Q: The target is a bacterial chorismate mutase, with this sequence: MNGGRGAGAGERPRPDPPGATDGGVTELRERIGAVDREILDAVARRLELARRIGARKRDAASATLDPEREAAVIRRAVETGRELGLPAEAVRELFWTLVGLCRSAQLDSG

The starting design is a 79-residue minibinder: SRAARAAALRRRYRAKVQPIRERIIAIYRSPDSRSPADKAELRRLRDELERIRDEFSGDDELADLIDYLIRFASEILNR

The two are predicted to dock like this:
């Protein structure tokens, strides 16, 4: 339907392609996607290290749960996040999840 | 002195919190941590940590560790 001529006959314009009319939001979302990959790559590396730690604890017959170390990791993450301008509670939530994921990886290493 | 107060606080933590920590970990490692008895015990242990937490507010590291244990117990309860 093409009605762009009269004041009283509203013509509905065709949709523009994404990105052409959104003020560059599509490009910024693509850049966020690249950052997301960097984050996931770092998480994957952390998980691999957690698996290696779990394997060594099993070889040494030591406990796999260490709340003092896990709490210290979260505390340090919050401190580092503050230096980077990140909200403390958001960083705490992120690292709570990450530490729990890595704890599971330590347990699965055997 | 500051050093004496810090040492006293760590001794109090070891006496009051360490047994609770050990019990929470034992329940977490149990194959059936969802039993009503284990859940009732976890609630009691968490409540005790909440009750005593302010005794340790003078040491941020110990307070953070208690907060960690409270949250950990809560997550076990929600499984």
């Amino acid at each position: 339907m093409n009605g762009g001529r009269g004041a009283g006959a509203g013509e509905r314009p065709r949709p523009d392609p994404p990105g052409a009319t959104d003020g560059g939001v599509t490009e910024l979302r693509e850049r966020i996607g690249a950052v997301d990959r960097e984050i996931l790559d770092a998480v994957a590396r952390r998980l691999e290290l957690a698996r290696r730690i779990g394997a060594r604890k099993r070889d040494a017959a030591s406990a796999t749960l260490d709340p003092e170390r896990e709490a210290a990791v979260i505390r340090r993450a919050v401190e580092t996040g503050r230096e980077l301008g990140l909200p403390a509670e958001a960083v705490r939530e992120l690292f709570w999840t990450l530490v729990g994921l890595c704890r599971s990886a330590q347990l699965d290493s055997g | 002195s500051r050093a004496a107060r810090a040492a006293a606080l760590r001794r109090r933590y070891r006496a009051k919190v360490q047994p609770i920590r050990e019990r929470i970990i034992a329940i977490y490692r149990s194959p059936d941590s969802r039993s009503p008895a284990d859940k009732a015990e976890l609630r009691r242990l968490r409540d005790e940590l909440e009750r005593i937490r302010d005794e340790f507010s003078g040491d941020d590291e110990l307070a953070d560790l208690i907060d960690y244990l409270i949250r950990f117990a809560s997550e076990i309860l929600n499984r």

How does it sit on the target?

A: All structures and binding changes here are computed predictions, with nothing measured at the bench. The binder uses its first and third helices. Its Y68 lies against the target's P67, E70, A71, I74 and W96, while its I25, Y28, L65 and F72 cover the target's stretch from L65 to E68. Binder R21, D64 and R71 form salt bridges with target E68, R75 and E93, respectively. This design is the first template, the one to beat.

Q: What does E to L at position 50 do?

A: Predicted binding is essentially unchanged. This site on the binder's second helix makes no lasting target contact with either side chain, and the mutation is not kept.

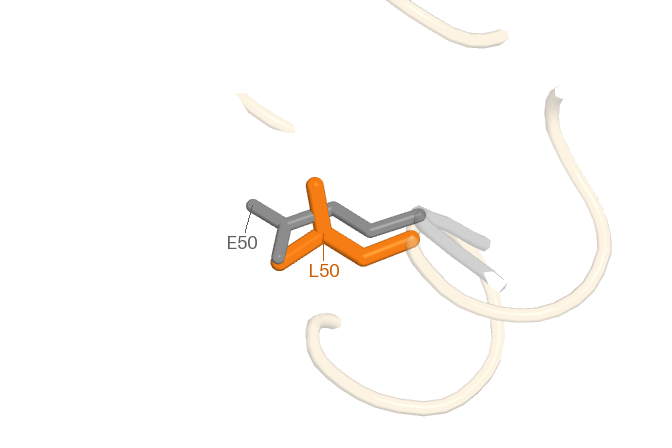
E to L at position 50, with the old side chain gray and the new one orange; target residues, blue in close-ups, are too distant to be drawn. In every panel, a dashed line is a polar contact in that particular model; a bond that most other predictions lack is treated as absent in the text.

Q: And Y to F at position 28?

A: The variant comes out level in the prediction. Without the hydroxyl, the ring still rests on target L65 and also reaches L107. The added contact brings no clear gain, so Y28 stays.

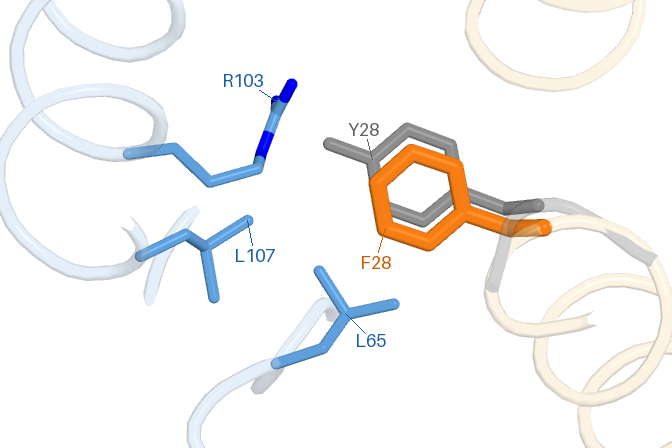
Y to F at position 28, with target L65, R103 and L107.

Q: What about Y to K at position 68?

A: The modelled interface deteriorates sharply, and the binder can no longer be placed reliably. Tyrosine offers broad packing plus hydrogen bonds to target E70 and R103. A slender, charged lysine probably cannot replace its ring among the nonpolar side chains there.

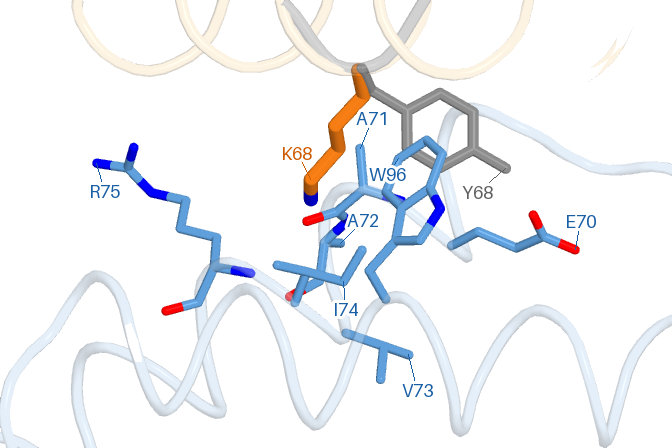
Y to K at position 68, overlaid on the template's pose, with target residues including E70, A71, I74 and W96.

Q: How does E to D at position 75 fare?

A: Predicted binding holds steady. The shorter acid still touches and hydrogen-bonds to target W96, although binder D60 loses its backbone hydrogen bond to target R75. The template keeps E75.

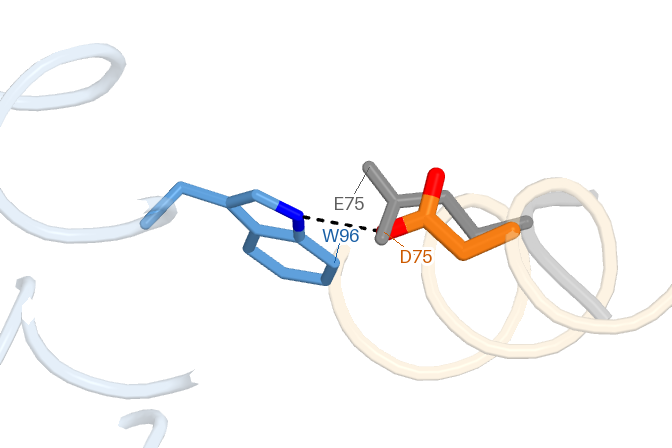
E to D at position 75, with target W96.

Q: And E to R at position 75?

A: That variant comes out behind in the prediction. The contacts with target W96 disappear, and a positive charge now sits near target R103. Either the loss or the repulsion could be responsible.

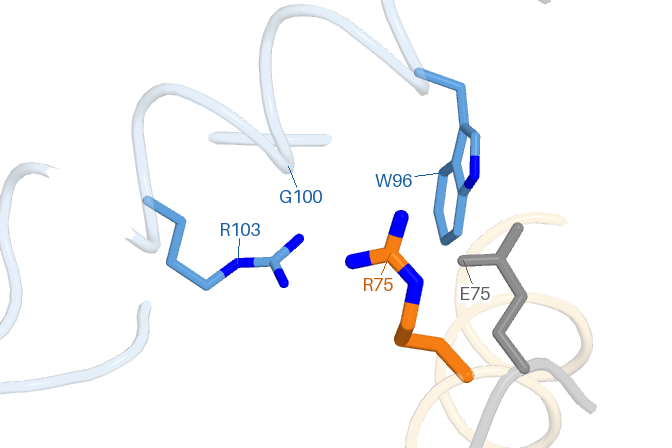
E to R at position 75, with target W96, G100 and R103.

Q: What happens with L to M at position 69?

A: Predicted binding is reduced. Leucine, on the third helix, only grazes target P67. Methionine settles against it, but binder R21 loses its own contact with that proline, suggesting that the longer side chain crowds a useful neighbour.

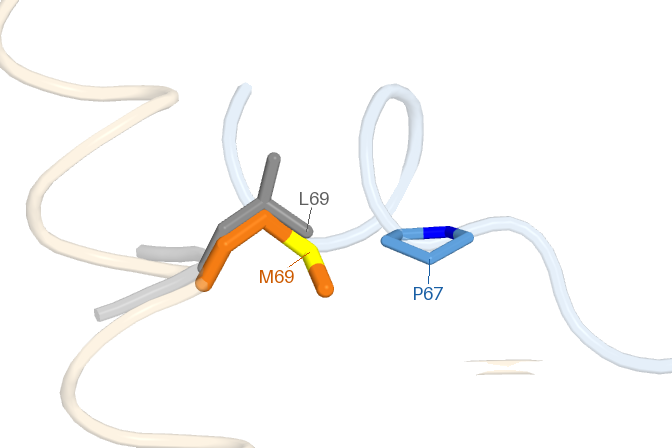
L to M at position 69, with target P67.

Q: What about Y to F at position 68?

A: The modelled interface improves, and this variant becomes the template. Phenylalanine keeps the packing against target P67, E70, A71, I74 and W96 while giving up the hydrogen bonds to E70 and R103. Binder D60 also loses its bond to target R75. Lost bonds do not explain a gain, but perhaps this largely nonpolar site suits a ring with no hydroxyl to bury.

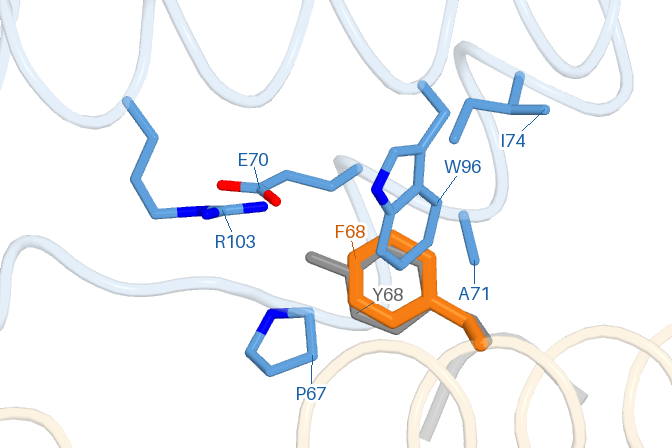
Y to F at position 68, with target P67, E70, A71, I74, W96 and R103.

Q: What does E to D at position 75 do on this template?

A: Again, predicted binding is about the same. Both acids keep the packing and hydrogen bond with target W96, so either length seems acceptable. E75 remains.

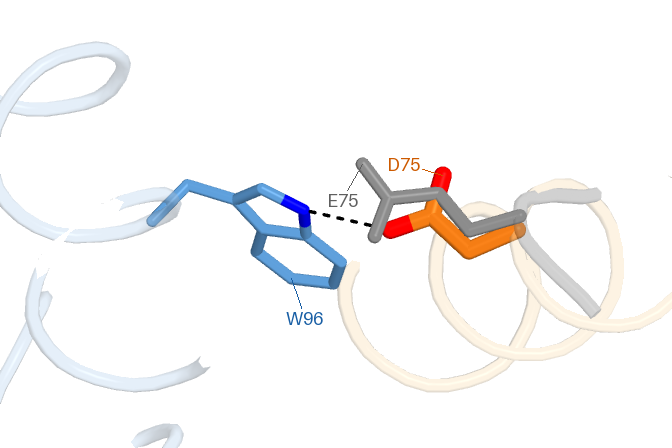
E to D at position 75, beside target W96.

Q: And R to K at position 79?

A: It is a tie in the prediction, and the mutation is not kept. The binder's terminal arginine lies near the similarly charged target R103, whereas lysine makes no persistent contact. Any repulsion at this chain end appears to matter little.

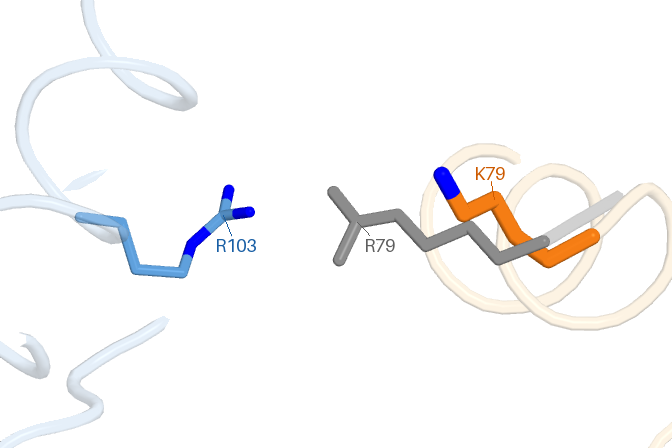
R to K at position 79, with target R103.

Q: How does F to M at position 68 fare?

A: It falls far behind in the prediction, with no dependable placement on the target. Methionine is nonpolar but flexible, so the patch around target P67, I74 and W96 seems to favor a flat, rigid ring over greasiness alone.

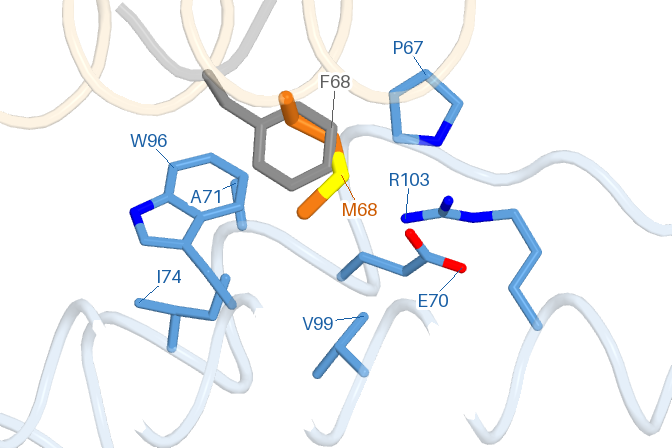
F to M at position 68, with target residues including P67, I74 and W96.

Q: What about R to Y at position 71?

A: Predicted binding is greatly reduced, and the binder's position becomes uncertain. Arginine pairs with target E93 while lying against W96. Tyrosine cannot form that salt bridge, which may account for the drop.

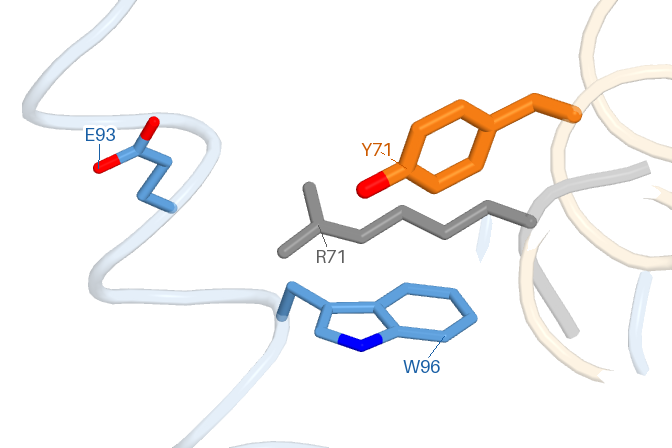
R to Y at position 71, with target E93 and W96.

Q: And L to F at position 69?

A: The modelled interface deteriorates. Leucine rests on target P67 in this template, and phenylalanine reaches target E68 too. As with methionine, however, binder R21 loses contact with the proline, so extra reach here seems to come at a neighbour's expense.

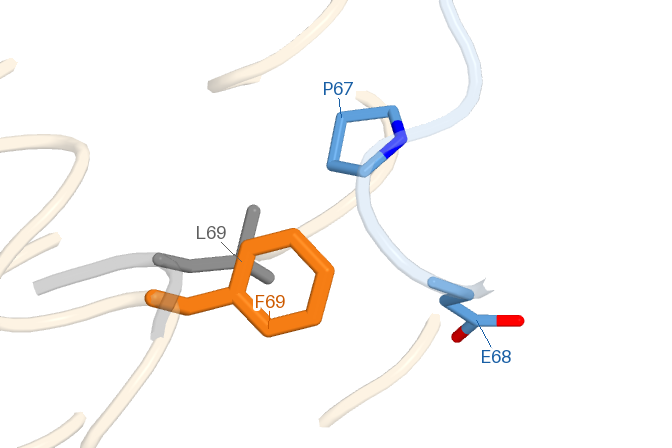
L to F at position 69, with target P67 and E68.

Q: What if Y to K at position 28, E to S at position 61 and F to R at position 72 come together?

A: Predicted binding drops steeply, and no trustworthy arrangement emerges. In the template, both rings lie against target L65 and R103, with Y28 also reaching L107, while binder E61 touches target R75. Replacing rings with positive charges near target R103 is a plausible cause, but no single mutation can be blamed.

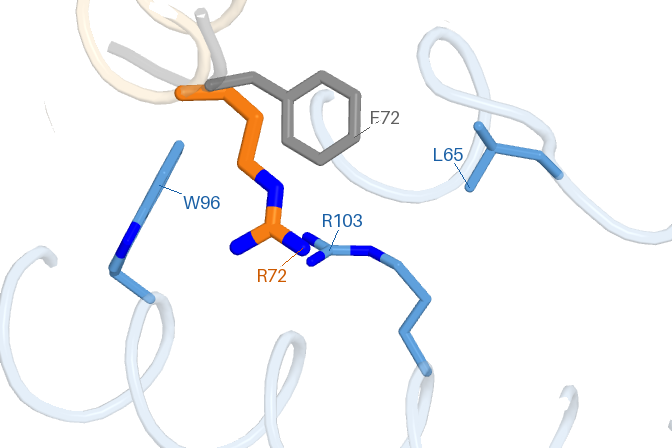
F to R at position 72, overlaid on the template's pose, with target L65, W96 and R103.

Q: How about R to Y at position 21, F to A at position 68 and F to L at position 72?

A: The variant comes out behind in the prediction, and the binder shifts. Its Y21 makes a hydrogen bond to target E68 in place of the salt bridge, A68 touches only target P67 and W96, and L72 keeps target L65 but loses R103. Binder I25 also leaves target P67, and binder E75 leaves W96.

In exchange, binder D64 and L65 meet target A71, and D64 pairs with target R92. These contacts may partly offset the missing rings, though the mutations' effects cannot be separated.

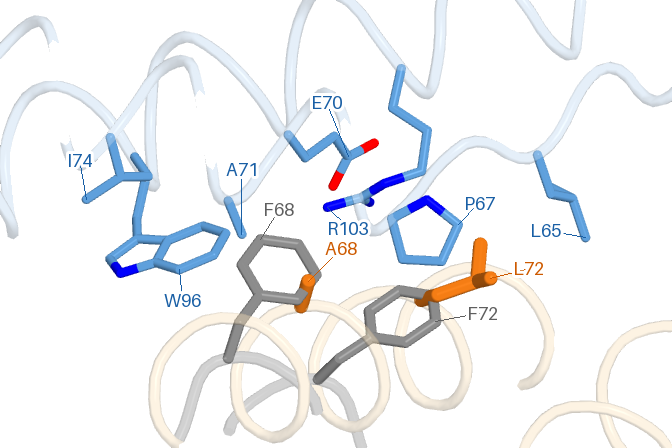
F to A at position 68 and F to L at position 72, with target residues including L65, P67, W96 and R103.

Q: What does F to V at position 68 do alone?

A: The modelled interface deteriorates severely, leaving no convincing fit. Short, branched valine probably cannot span the surface from target P67 to W96 as phenylalanine does.

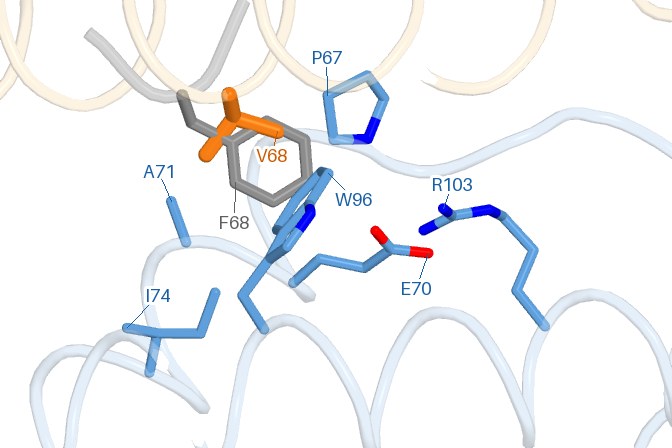
F to V at position 68, with target residues including P67, I74 and W96.

Q: And I to E at position 25, Y to K at position 28 and F to Y at position 68?

A: This combination lands far behind in the prediction, with the binder's placement unresolved. Tyrosine at 68 supports a defined interface in the starting design, so its return is unlikely to be the whole cause. The other mutations put charges where binder I25 covers target L65 and P67 and Y28 covers target L65, R103 and L107, which may disrupt that packing.

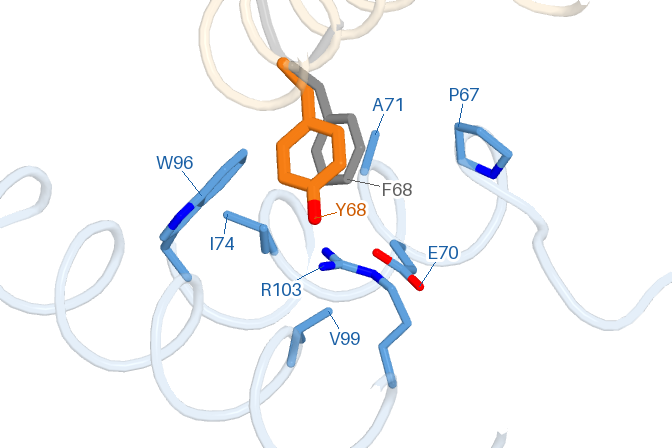
F to Y at position 68, overlaid on the template's pose, with target residues including P67, E70, W96 and R103.

Q: What about Y to L at position 13, R to K at position 21 and R to Q at position 29?

A: Predicted binding is greatly improved, and all three first-helix mutations enter the template. Y13 only brushes target E68, and leucine there has no lasting contact. K21 preserves the packing on target P67 and E68 and the salt bridge to E68. Where R29 skims target A63, glutamine hydrogen-bonds to target T64.

Elsewhere, binder D59 gains a salt bridge and a backbone hydrogen bond to target R75, as binder E61 loses contact with it. The new polar links may explain the gain, but no mutation can take the credit alone.

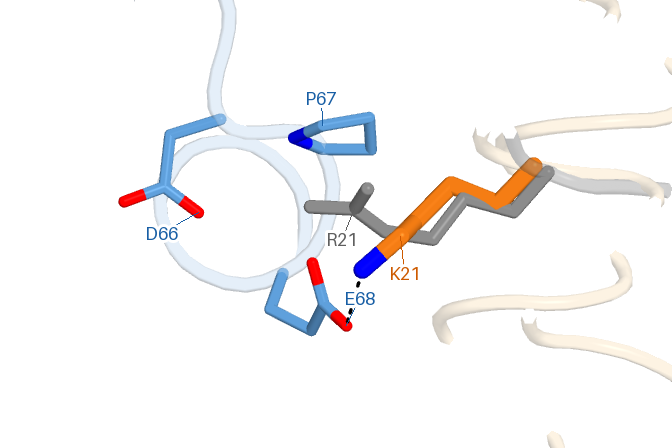
R to K at position 21, with target D66, P67 and E68.

Q: Which design is best overall?

A: The one carrying L13, K21, Q29 and F68, which has a confidently modelled interface and comes out far ahead of the start in the prediction: SRAARAAALRRRLRAKVQPIKERIIAIYQSPDSRSPADKAELRRLRDELERIRDEFSGDDELADLIDFLIRFASEILNR

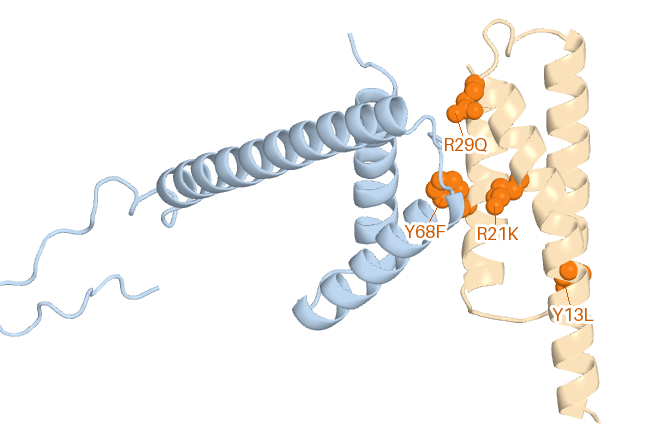
The final complex, with the target pale blue, the binder pale orange and side chains that differ from the start as orange spheres.

Q: So what does this target want from a binder?

A: The predictions favor an aromatic ring at binder position 68, preferably phenylalanine, against the target's P67, E70, A71, I74 and W96. Around it, they favor keeping nonpolar or aromatic side chains at binder positions 25, 28, 65 and 72, and leucine at 69.

Polar links complete the best modelled interface: a positive residue at 21 for target E68, arginine at 71 for target E93, acids at 59 and 64 for target R75, and either acid at 75 for target W96. Glutamine at 29 reaches target T64, though its support comes only from a combined variant.

The predictions disfavor lysine, methionine or valine at 68, methionine or phenylalanine at 69, tyrosine at 71 and arginine at 75. Less certainly, since those mutations come in groups, they also argue against charges at 25, 28 and 72.